A valine in a target loop offered its backbone for hydrogen bonding to the nanobody's CDR2, much as one β-strand pairs with another. The target was a GPP34 family phosphoprotein from Streptomyces, possibly a single domain of it, and the site combined this loop with neighbouring helices. All structures and outcomes here were predicted by a model, and experiments could show different effects on binding.

Target sequence: MNTARDLLLISLDREHGVPADQGALSLALAGGELVDLVRAEAAAVREERIVPGLAPAQDDELMRQAVSSLVREEPFELVDDWLWRRGNGLAKEYVAGLRAEGLVTRKPHRFRPGPPETLASAAREVAVARWEAGEPVLQALVAALRQGDESAVDASGLSDQVVTVLAAVGGAELELEAERQRRSVENAAFDNIWRGA

Starting nanobody (VHH, 122 residues): QVQLVETGGGLVQPGGSLRLSCTASGFTIRSYAMYWVRQAPGKGLEWLSGIEGRIPLISYARSVKGRFTISRDNAKNTLYLQMNSLQPDDTAVYFCVKAGRTGDPFSPDNYWGQGTQVTVSS

This is the structural model for those sequences.
Amino acid sequence: MNTARDLLLISLDREHGVPADQGALSLALAGGELVDLVRAEAAAVREERIVPGLAPAQDDELMRQAVSSLVREEPFELVDDWLWRRGNGLAKEYVAGLRAEGLVTRKPHRFRPGPPETLASAAREVAVARWEAGEPVLQALVAALRQGDESAVDASGLSDQVVTVLAAVGGAELELEAERQRRSVENAAFDNIWRGA
Amino acid sequence: QVQLVETGGGLVQPGGSLRLSCTASGFTIRSYAMYWVRQAPGKGLEWLSGIEGRIPLISYARSVKGRFTISRDNAKNTLYLQMNSLQPDDTAVYFCVKAGRTGDPFSPDNYWGQGTQVTVSS
């Protein structure tokens, strides 16, 4: 199971996709990576910090990068700090990787490339099946991308560590929204001062 | 100042339904884990359900799963508990709880409302 790959394929799917900017998607992808590492016992979350474990061999290059990015000396990194650091530009890396595998494309556009879109594939079918089955991790990460959506995710079957990671993703997404609203207000105020002067 | 005000309790016959409300002020409920906890006469505190974070992650105690539904209205800053198929052993004072940083439902840094009485009796 590769949560980040499933998330990307769903988020860019024509039928199931959720519009999200690159930053929001990158934070959610980093969250998906960490959930998978926690489930595999390659990392643990203790007191909101990521404690690295003995990682099994990762078949996926991006998951190998996630493992190699873990801070392995005390003080261990906070989940939130790791999400922002690992999630910096991560969506572009996943798009590039999956495009190289033939799973995602960028539609041509006369003046600029079109947005990436998930192609028909066995990998798409796996991601869609997981989504349609209501798998709670994938459901939570997609919900994190949706602005203002209050659709609940049943976390009763998830470990406390997984819930901590998912909650941290939600908090990071909220912080990203707040920062963008703050920049929007600042840009409007700057424009008014410049033009009024 | 954090305030939690529970309403909606009362007397109901077995098999009946009630909807509890908890209106919060002094903080934004979407930003914190929120719980429902009850205390039956002569018993300890029992955690029932929680809703957490921007991703509304919801969980239930086994004793109430399938009968109780937690929800919230972020615009009204209000937490809800829909209670169906009520039985006499659901008789208790029901509390709304704002979790502190640890998320432990019984941590001393949690904030509690005054509670609302629910009585299930024929």

Numbering ran sequentially along each chain, without an antibody scheme. In the starting binder, Pro56 and Ile58 made backbone hydrogen bonds to that valine, target Val153. Binder Ile55 and Leu57 covered nonpolar surface, while Arg54 formed a salt bridge with target Glu177. From the framework, Lys65 paired with target Asp154, and Arg72 and Asn74 engaged target Glu150. Each variant was compared with the reference, meaning the best design up to that point.

The first variant, S59I/P105W, replaced binder Ser59, which lay against target Ser156, and Pro105, a CDR3 residue without a lasting contact. It outperformed the start in silico and became the reference. Ile59 reached target Ala155 and Val163 as well as Ser156, while Trp105 found no stable partner. The added nonpolar contact was a plausible cause, although the substitutions were not tested separately.

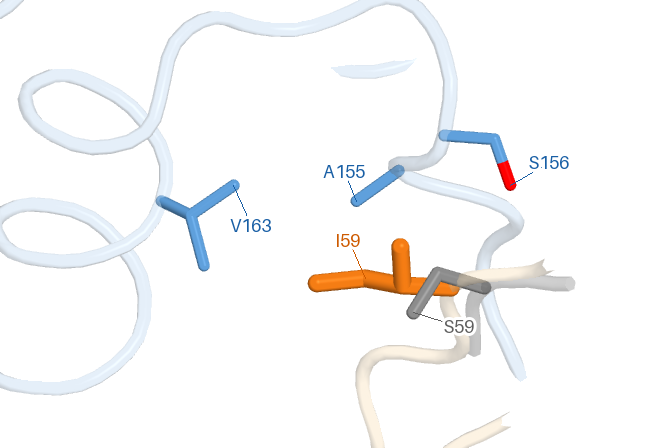
S59I is shown with the old side chain in gray, the new one in orange, and target Ala155, Ser156 and Val163 in blue. Dashes in these pictures mark polar contacts in a single prediction; the text counts only contacts that most of the models share.

P56N/I58V changed both residues that paired with the backbone of target Val153. Pro56 also rested on target Glu150 and Ala152, while Ile58 touched Ala152 and hydrogen-bonded to Ala155. Predicted affinity decreased sharply, and the reference stood. The binder could not be placed reliably, so no contacts explained the result. Proline restricts backbone rotation, and losing it may have loosened the pairing segment.

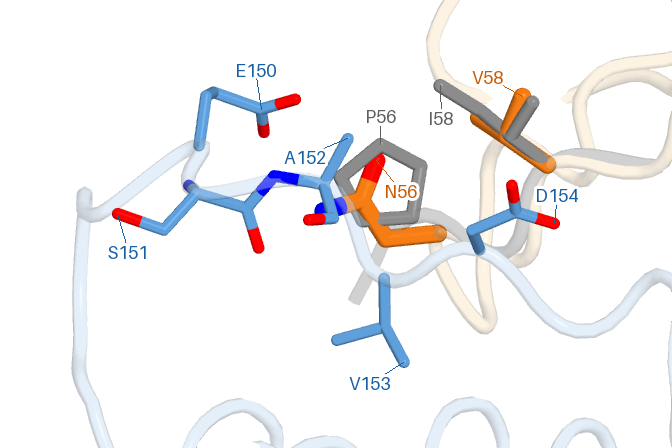
P56N/I58V is laid onto the earlier design's pose beside target Glu150, Ala152 and Val153.

In R30Y/P56I, the binder exchanged Arg30, a CDR1 residue then salt-bridged to target Glu150, along with the proline lying against that same glutamate. The modelled interface deteriorated severely, and neither substitution was kept. No dependable binding arrangement emerged. The lost charge, the lost ring or both could have been responsible.

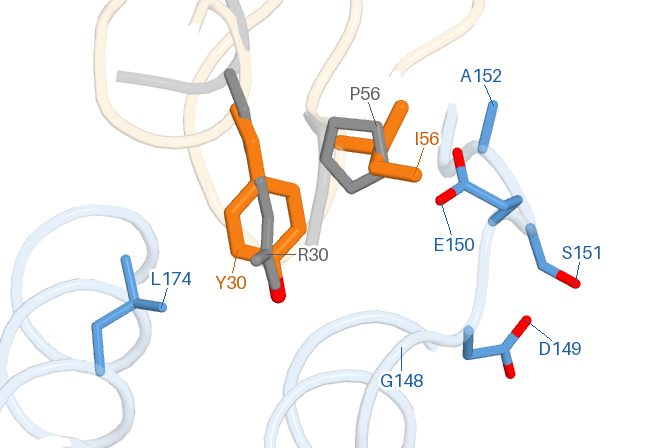
R30Y/P56I is shown with target Glu150, Ala152 and Leu174.

I58V/W105P shortened the binder side chain on target Ala152 and returned the noncontacting Trp105 to proline. Predicted affinity increased, making this the reference, with S59I/I58V relative to the start. Val58 preserved the backbone bonds to target Val153 and Ala155 and touched Asp154 as well as Ala152. Valine retains the β-branching that suits an extended strand and may have fitted the loop more easily, though the restored proline could also have contributed.

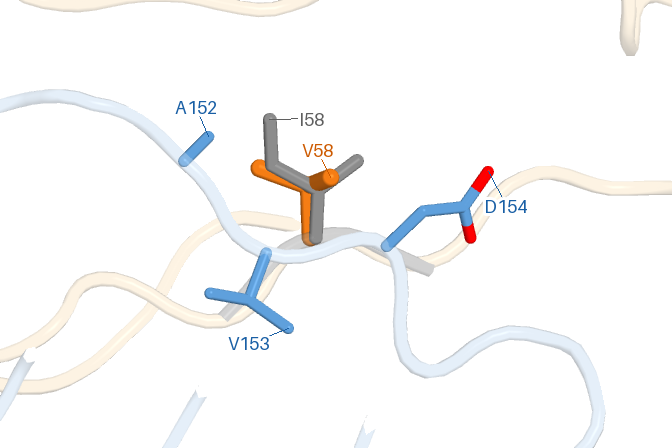
I58V appears beside target Ala152, Val153 and Asp154.

R54N/P56K replaced Pro56 on the target loop together with Arg54, which bridged to target Glu177, hydrogen-bonded to the backbone of Ala144 and Arg146, and lay along Gly170, Glu173 and Leu174. The variant underperformed by a wide margin in silico and was dropped. Asn54 reached only target Gly170 and Leu174. Lys56 kept the Val153 backbone bond and gained a salt bridge to target Glu150, which apparently could not make up for arginine's reach, proline's rigidity or both.

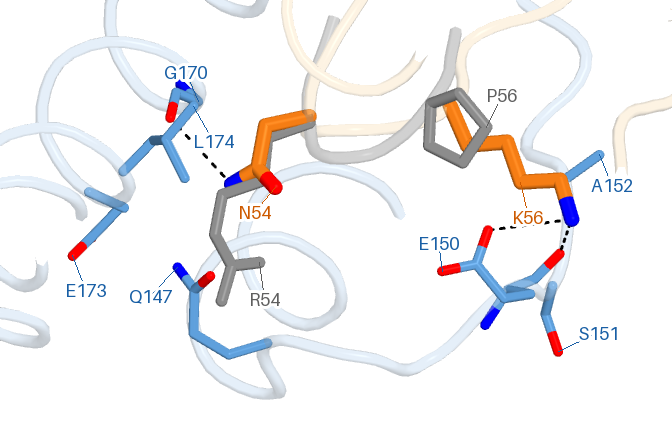
R54N/P56K is drawn with target Glu150, Ala152, Gly170 and Leu174.

P56N/D109G altered the proline bonded to target Val153 and a CDR3 aspartate with no persistent target contact. A large decrease in predicted affinity left the reference in place. The binder's position was uncertain, so the cause could not be read from contacts. Both substitutions allow more backbone freedom, which may have made the bound shape harder to hold.

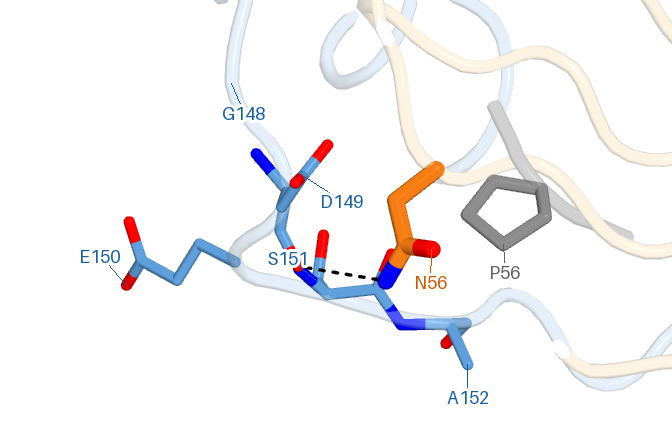
P56N is shown near target Asp149, Glu150 and Ala152.

P56N/V58I paired the same proline substitution with a return to isoleucine at binder position 58, where valine touched target Ala152 and Asp154. The modelled interface deteriorated greatly, and the variant was set aside. The binder shifted: Asn56 met target Asp149 and hydrogen-bonded to the Glu150 backbone, but the pairing with Val153 and Ala155 disappeared. Since Ile58 had supported that pairing earlier, the proline's removal was the likelier cause.

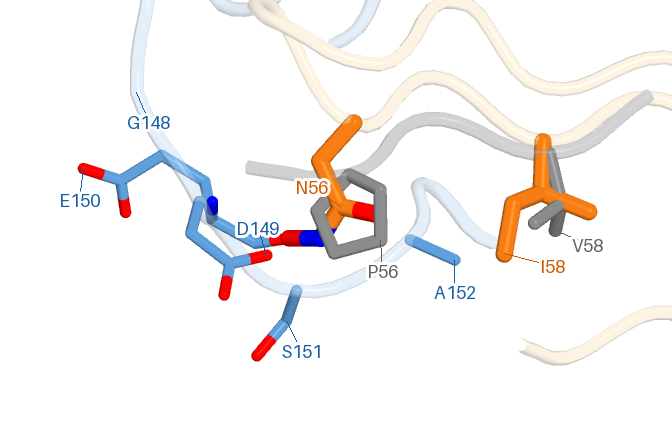
P56N/V58I is shown near target Asp149, Glu150 and Ala152, with the old binder laid onto the new pose.

P56N/V58T put polar side chains at the two binder positions resting on target Ala152. It underperformed heavily in silico and was not carried forward. No trustworthy placement was obtained. Threonine resembles valine in shape but adds a hydroxyl, and any cost of that was obscured because the earlier Asn56 variants had also fared very poorly.

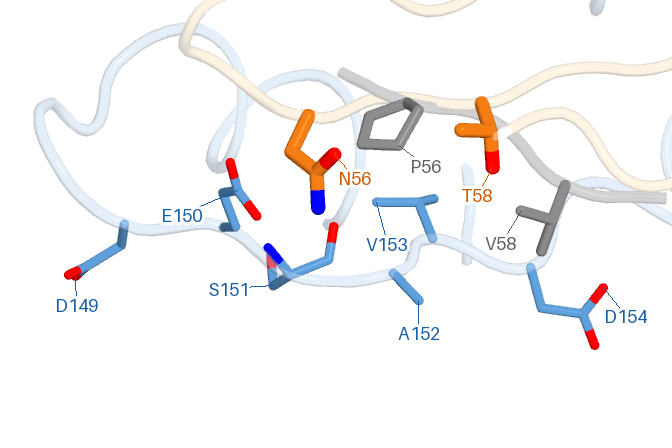
P56N/V58T appears with target Glu150, Ala152, Val153 and Asp154.

I59S/G103R removed the isoleucine touching target Ala155, Ser156 and Val163, and gave a long side chain to CDR3 Gly103, which had no regular partner. The modelled interface improved, and this became the reference, carrying I58V/G103R relative to the start. Ser59 only grazed target Ser156, but Arg103 formed a salt bridge with target Asp160, lay against Val163 and hydrogen-bonded to Thr164. Binder Arg54 also gained a bond to the target Ala143 backbone. Arginine's nonpolar stem and charged tip plausibly gave CDR3 a foothold on the helix, although its effect was not isolated.

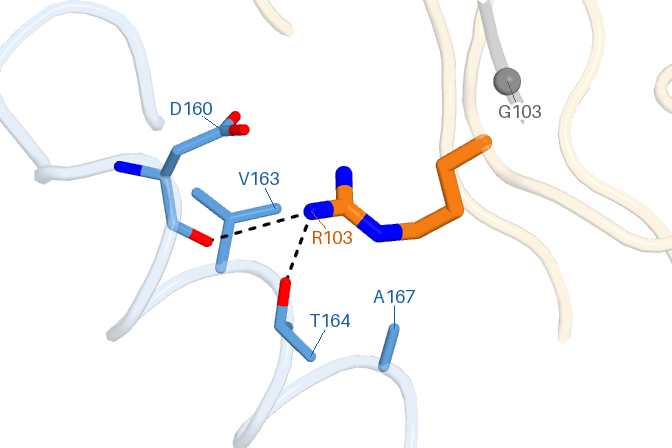
G103R is shown with target Asp160, Val163, Thr164 and Ala167.

P56S/R103K exchanged the proline on target Glu150 and Ala152 and the arginine bridging to target Asp160. Predicted affinity decreased steeply, so the reference was retained. Ser56 held the Val153 backbone bond but lost the Glu150 contact, and Lys103 merely brushed target Thr164 and Ala167. Positive charge alone thus seemed insufficient to reproduce arginine's contacts, though the missing proline could account for much of the decline.

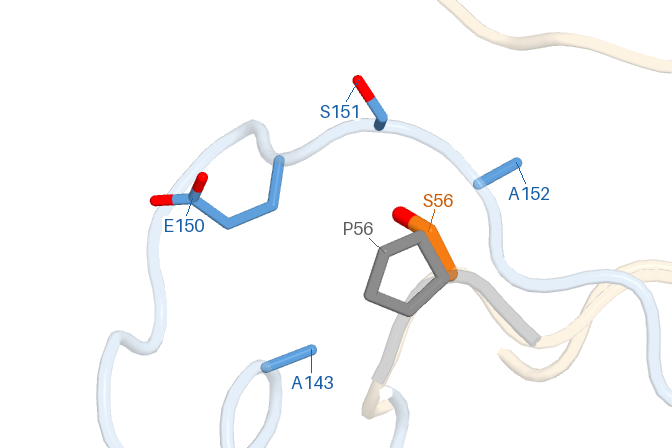
P56S is drawn beside target Ala143, Glu150 and Ala152.

L57V/S59A trimmed binder Leu57, which nestled among target Val153, Ala155 and Leu166, and Ser59, which lightly touched Ser156. The variant greatly underperformed the reference in silico and was discarded. The model gave no reliable complex to inspect. Valine may have been too short to span the nonpolar surface between loop and helix, a likelier explanation than the loss of serine's marginal contact.

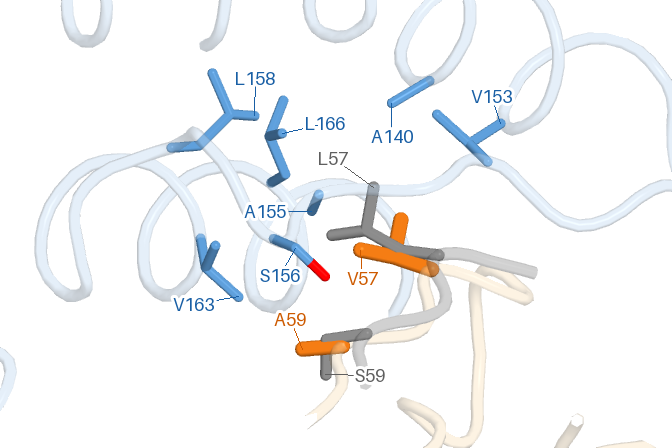
L57V/S59A is shown among target Val153, Ala155, Ser156 and Leu166.

I55H/R103Y introduced rings in place of Ile55, which sat on target Ala140, Ala144 and Gly170, and Arg103, which engaged target Asp160, Val163 and Thr164. The modelled interface deteriorated markedly, leaving the reference unchanged. His55 hydrogen-bonded to the Ala140 backbone but lost Gly170, while Tyr103 scarcely reached target Glu48 and Thr164. A polar ring on a nonpolar patch and the missing salt bridge probably both carried a cost.

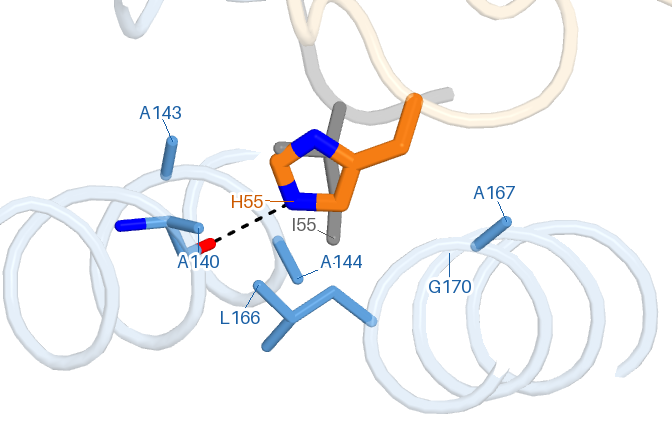
I55H appears with target Ala140, Ala144 and Gly170.

I55P/R103F replaced the same isoleucine on the target's alanine patch and the same arginine at target Asp160, this time with nonpolar residues. Predicted affinity decreased, and the pair was not adopted. Pro55 contacted target Ala140, Ala143 and Ala144, whereas Phe103 only skimmed Thr164. The smaller loss than with I55H/R103Y suggested that the patch tolerated a compact nonpolar residue better than histidine, though both positions differed.

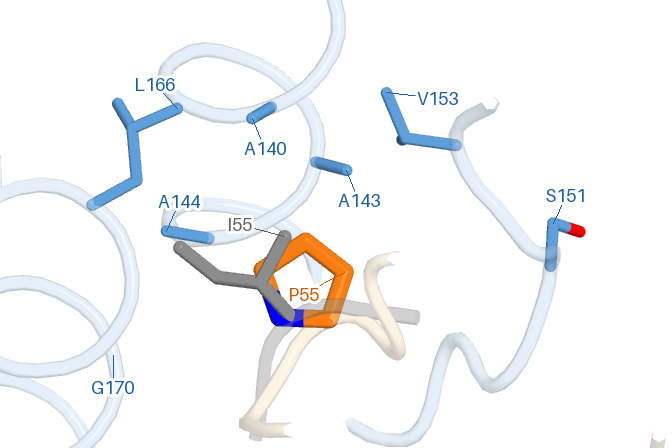
I55P is shown beside target Ala140, Ala143 and Ala144.

R30Y/R103H substituted two binder arginines: Arg30, paired in this reference with target Glu177, and Arg103, paired with target Asp160. The variant underperformed in silico, and both arginines stayed. Tyr30 leaned on target Leu174, and His103 had only a faint contact with Ala167. These largely neutral rings presumably could not replace the salt bridges to an acidic surface.

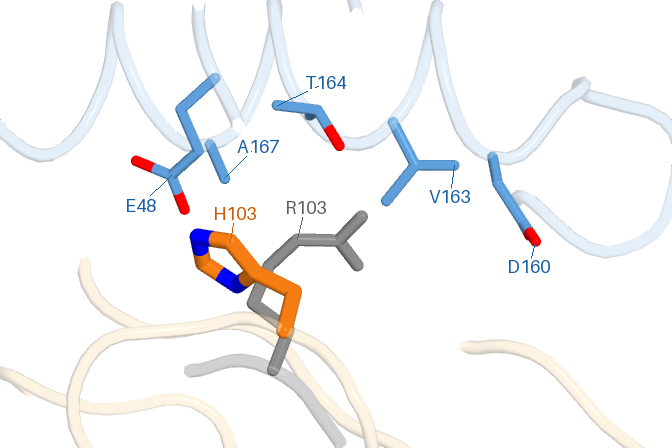
R103H is drawn with target Asp160, Val163, Thr164 and Ala167.

R30M/V58S changed the arginine bridging to target Glu177 and the valine resting on target Ala152. The result was a large decrease in predicted affinity, and the reference held. Met30 touched target Leu174. Ser58 kept its backbone bonds but lost the Ala152 contact, and binder Arg54 lost part of its hold on the helices. Backbone pairing may have needed nonpolar support at position 58, although the lost charge at position 30 confounded that reading.

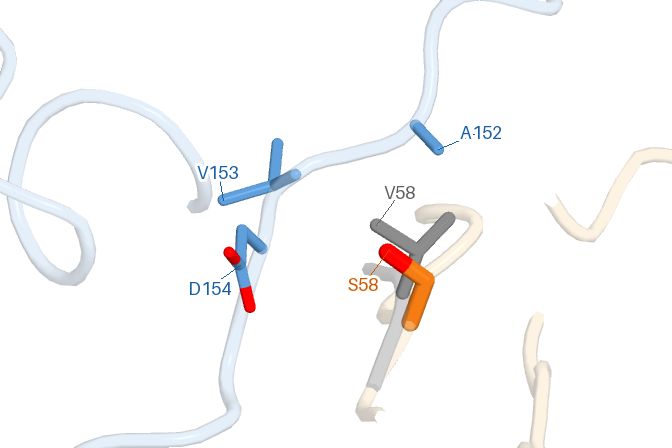
V58S appears beside target Ala152, Val153 and Asp154.

V58I/A99G enlarged the valine on target Ala152 and removed the methyl group of CDR3 Ala99, which made no consistent target contact. The modelled interface deteriorated, and neither substitution was retained. Ile58 kept the backbone pairing and added target Asp154, while binder Ile55 lost target Gly170 and binder Lys65 lost Ser156. With other contacts gained, the structure offered no clear explanation. The outcome agreed with the earlier hint of a preference for valine, but Gly99 might also have loosened CDR3.

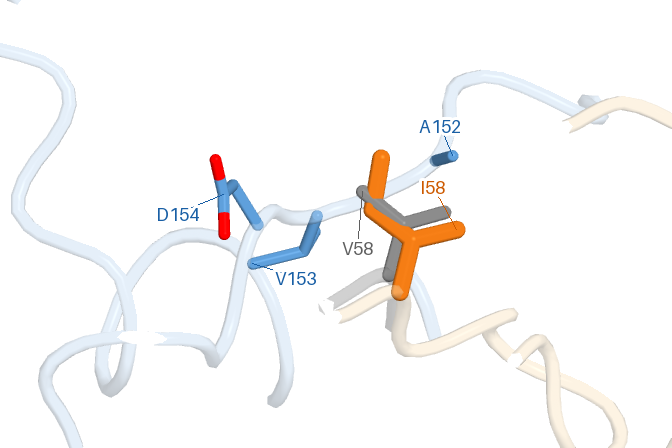
V58I is shown with target Ala152, Val153 and Asp154.

R30Y/P56K replaced the arginine paired with target Glu177 and the proline lying on target Glu150 and Ala152. It underperformed severely in silico and did not displace the reference. Tyr30 had no lasting contact. Lys56 bridged to target Asp149 and kept the Val153 bond, but binder Arg54 lost its bonds to the backbone of target Ala143 and Ala144. As before, a new salt bridge at position 56 seemed unable to offset what had been removed.

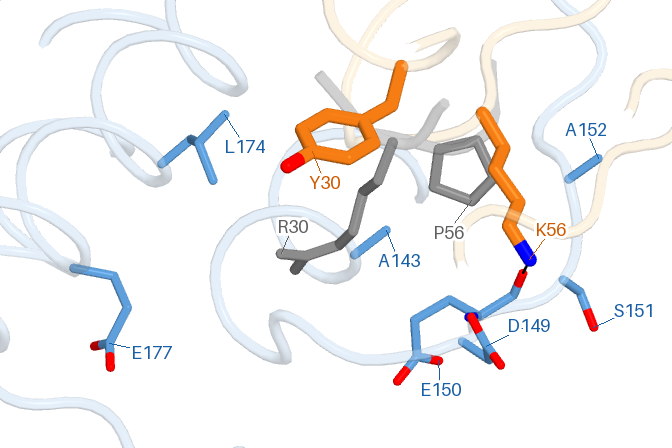
R30Y/P56K is drawn with target Asp149, Glu150, Ala152 and Glu177.

The best design overall was the reference produced by I59S/G103R, which differed from the start only by I58V/G103R. It far outperformed the start in silico, and its interface was predicted with moderate confidence.

Final nanobody: QVQLVETGGGLVQPGGSLRLSCTASGFTIRSYAMYWVRQAPGKGLEWLSGIEGRIPLVSYARSVKGRFTISRDNAKNTLYLQMNSLQPDDTAVYFCVKAGRTRDPFSPDNYWGQGTQVTVSS

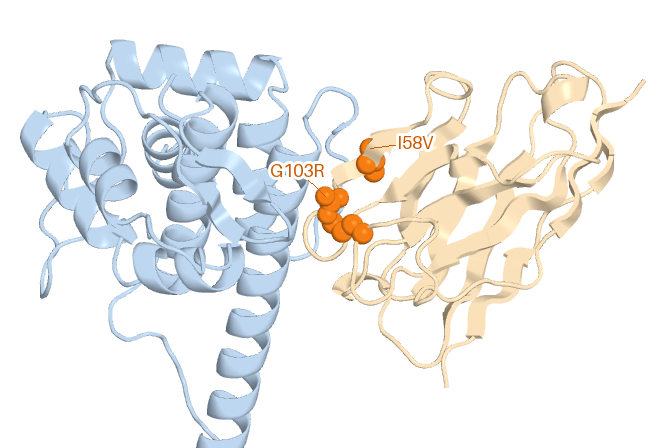
The whole final complex is shown with the target in pale blue, the binder in pale orange and the side chains changed by I58V/G103R as orange spheres.

The predictions favored a binder whose CDR2 paired with the backbone of target Val153 and Ala155, supported by closely fitting nonpolar side chains. That meant Ile55 on target Ala140, Ala144 and Gly170, a rigid Pro56, a leucine at 57 long enough to reach target Leu166, and a small β-branched Val58 on target Ala152. Around this core they favored long basic residues facing the target's acids: Arg30 and Arg54 at Glu177, and Arg103 at Asp160. Framework Tyr60, Lys65, Arg72 and Asn74 added polar contacts to the target loop but were never varied, and binder position 59 accommodated either serine or isoleucine.

Because substitutions came in pairs, these preferences remained inferences. The most consistent warning was against replacing Pro56, since every variant lacking it showed a large loss of predicted affinity, even when it gained a salt bridge. The predictions also disfavored variants that shortened Arg54 or Leu57, put polar residues at 55 or 58 or proline at 55, removed the charge at 30, or exchanged Arg103 for lysine or an aromatic ring.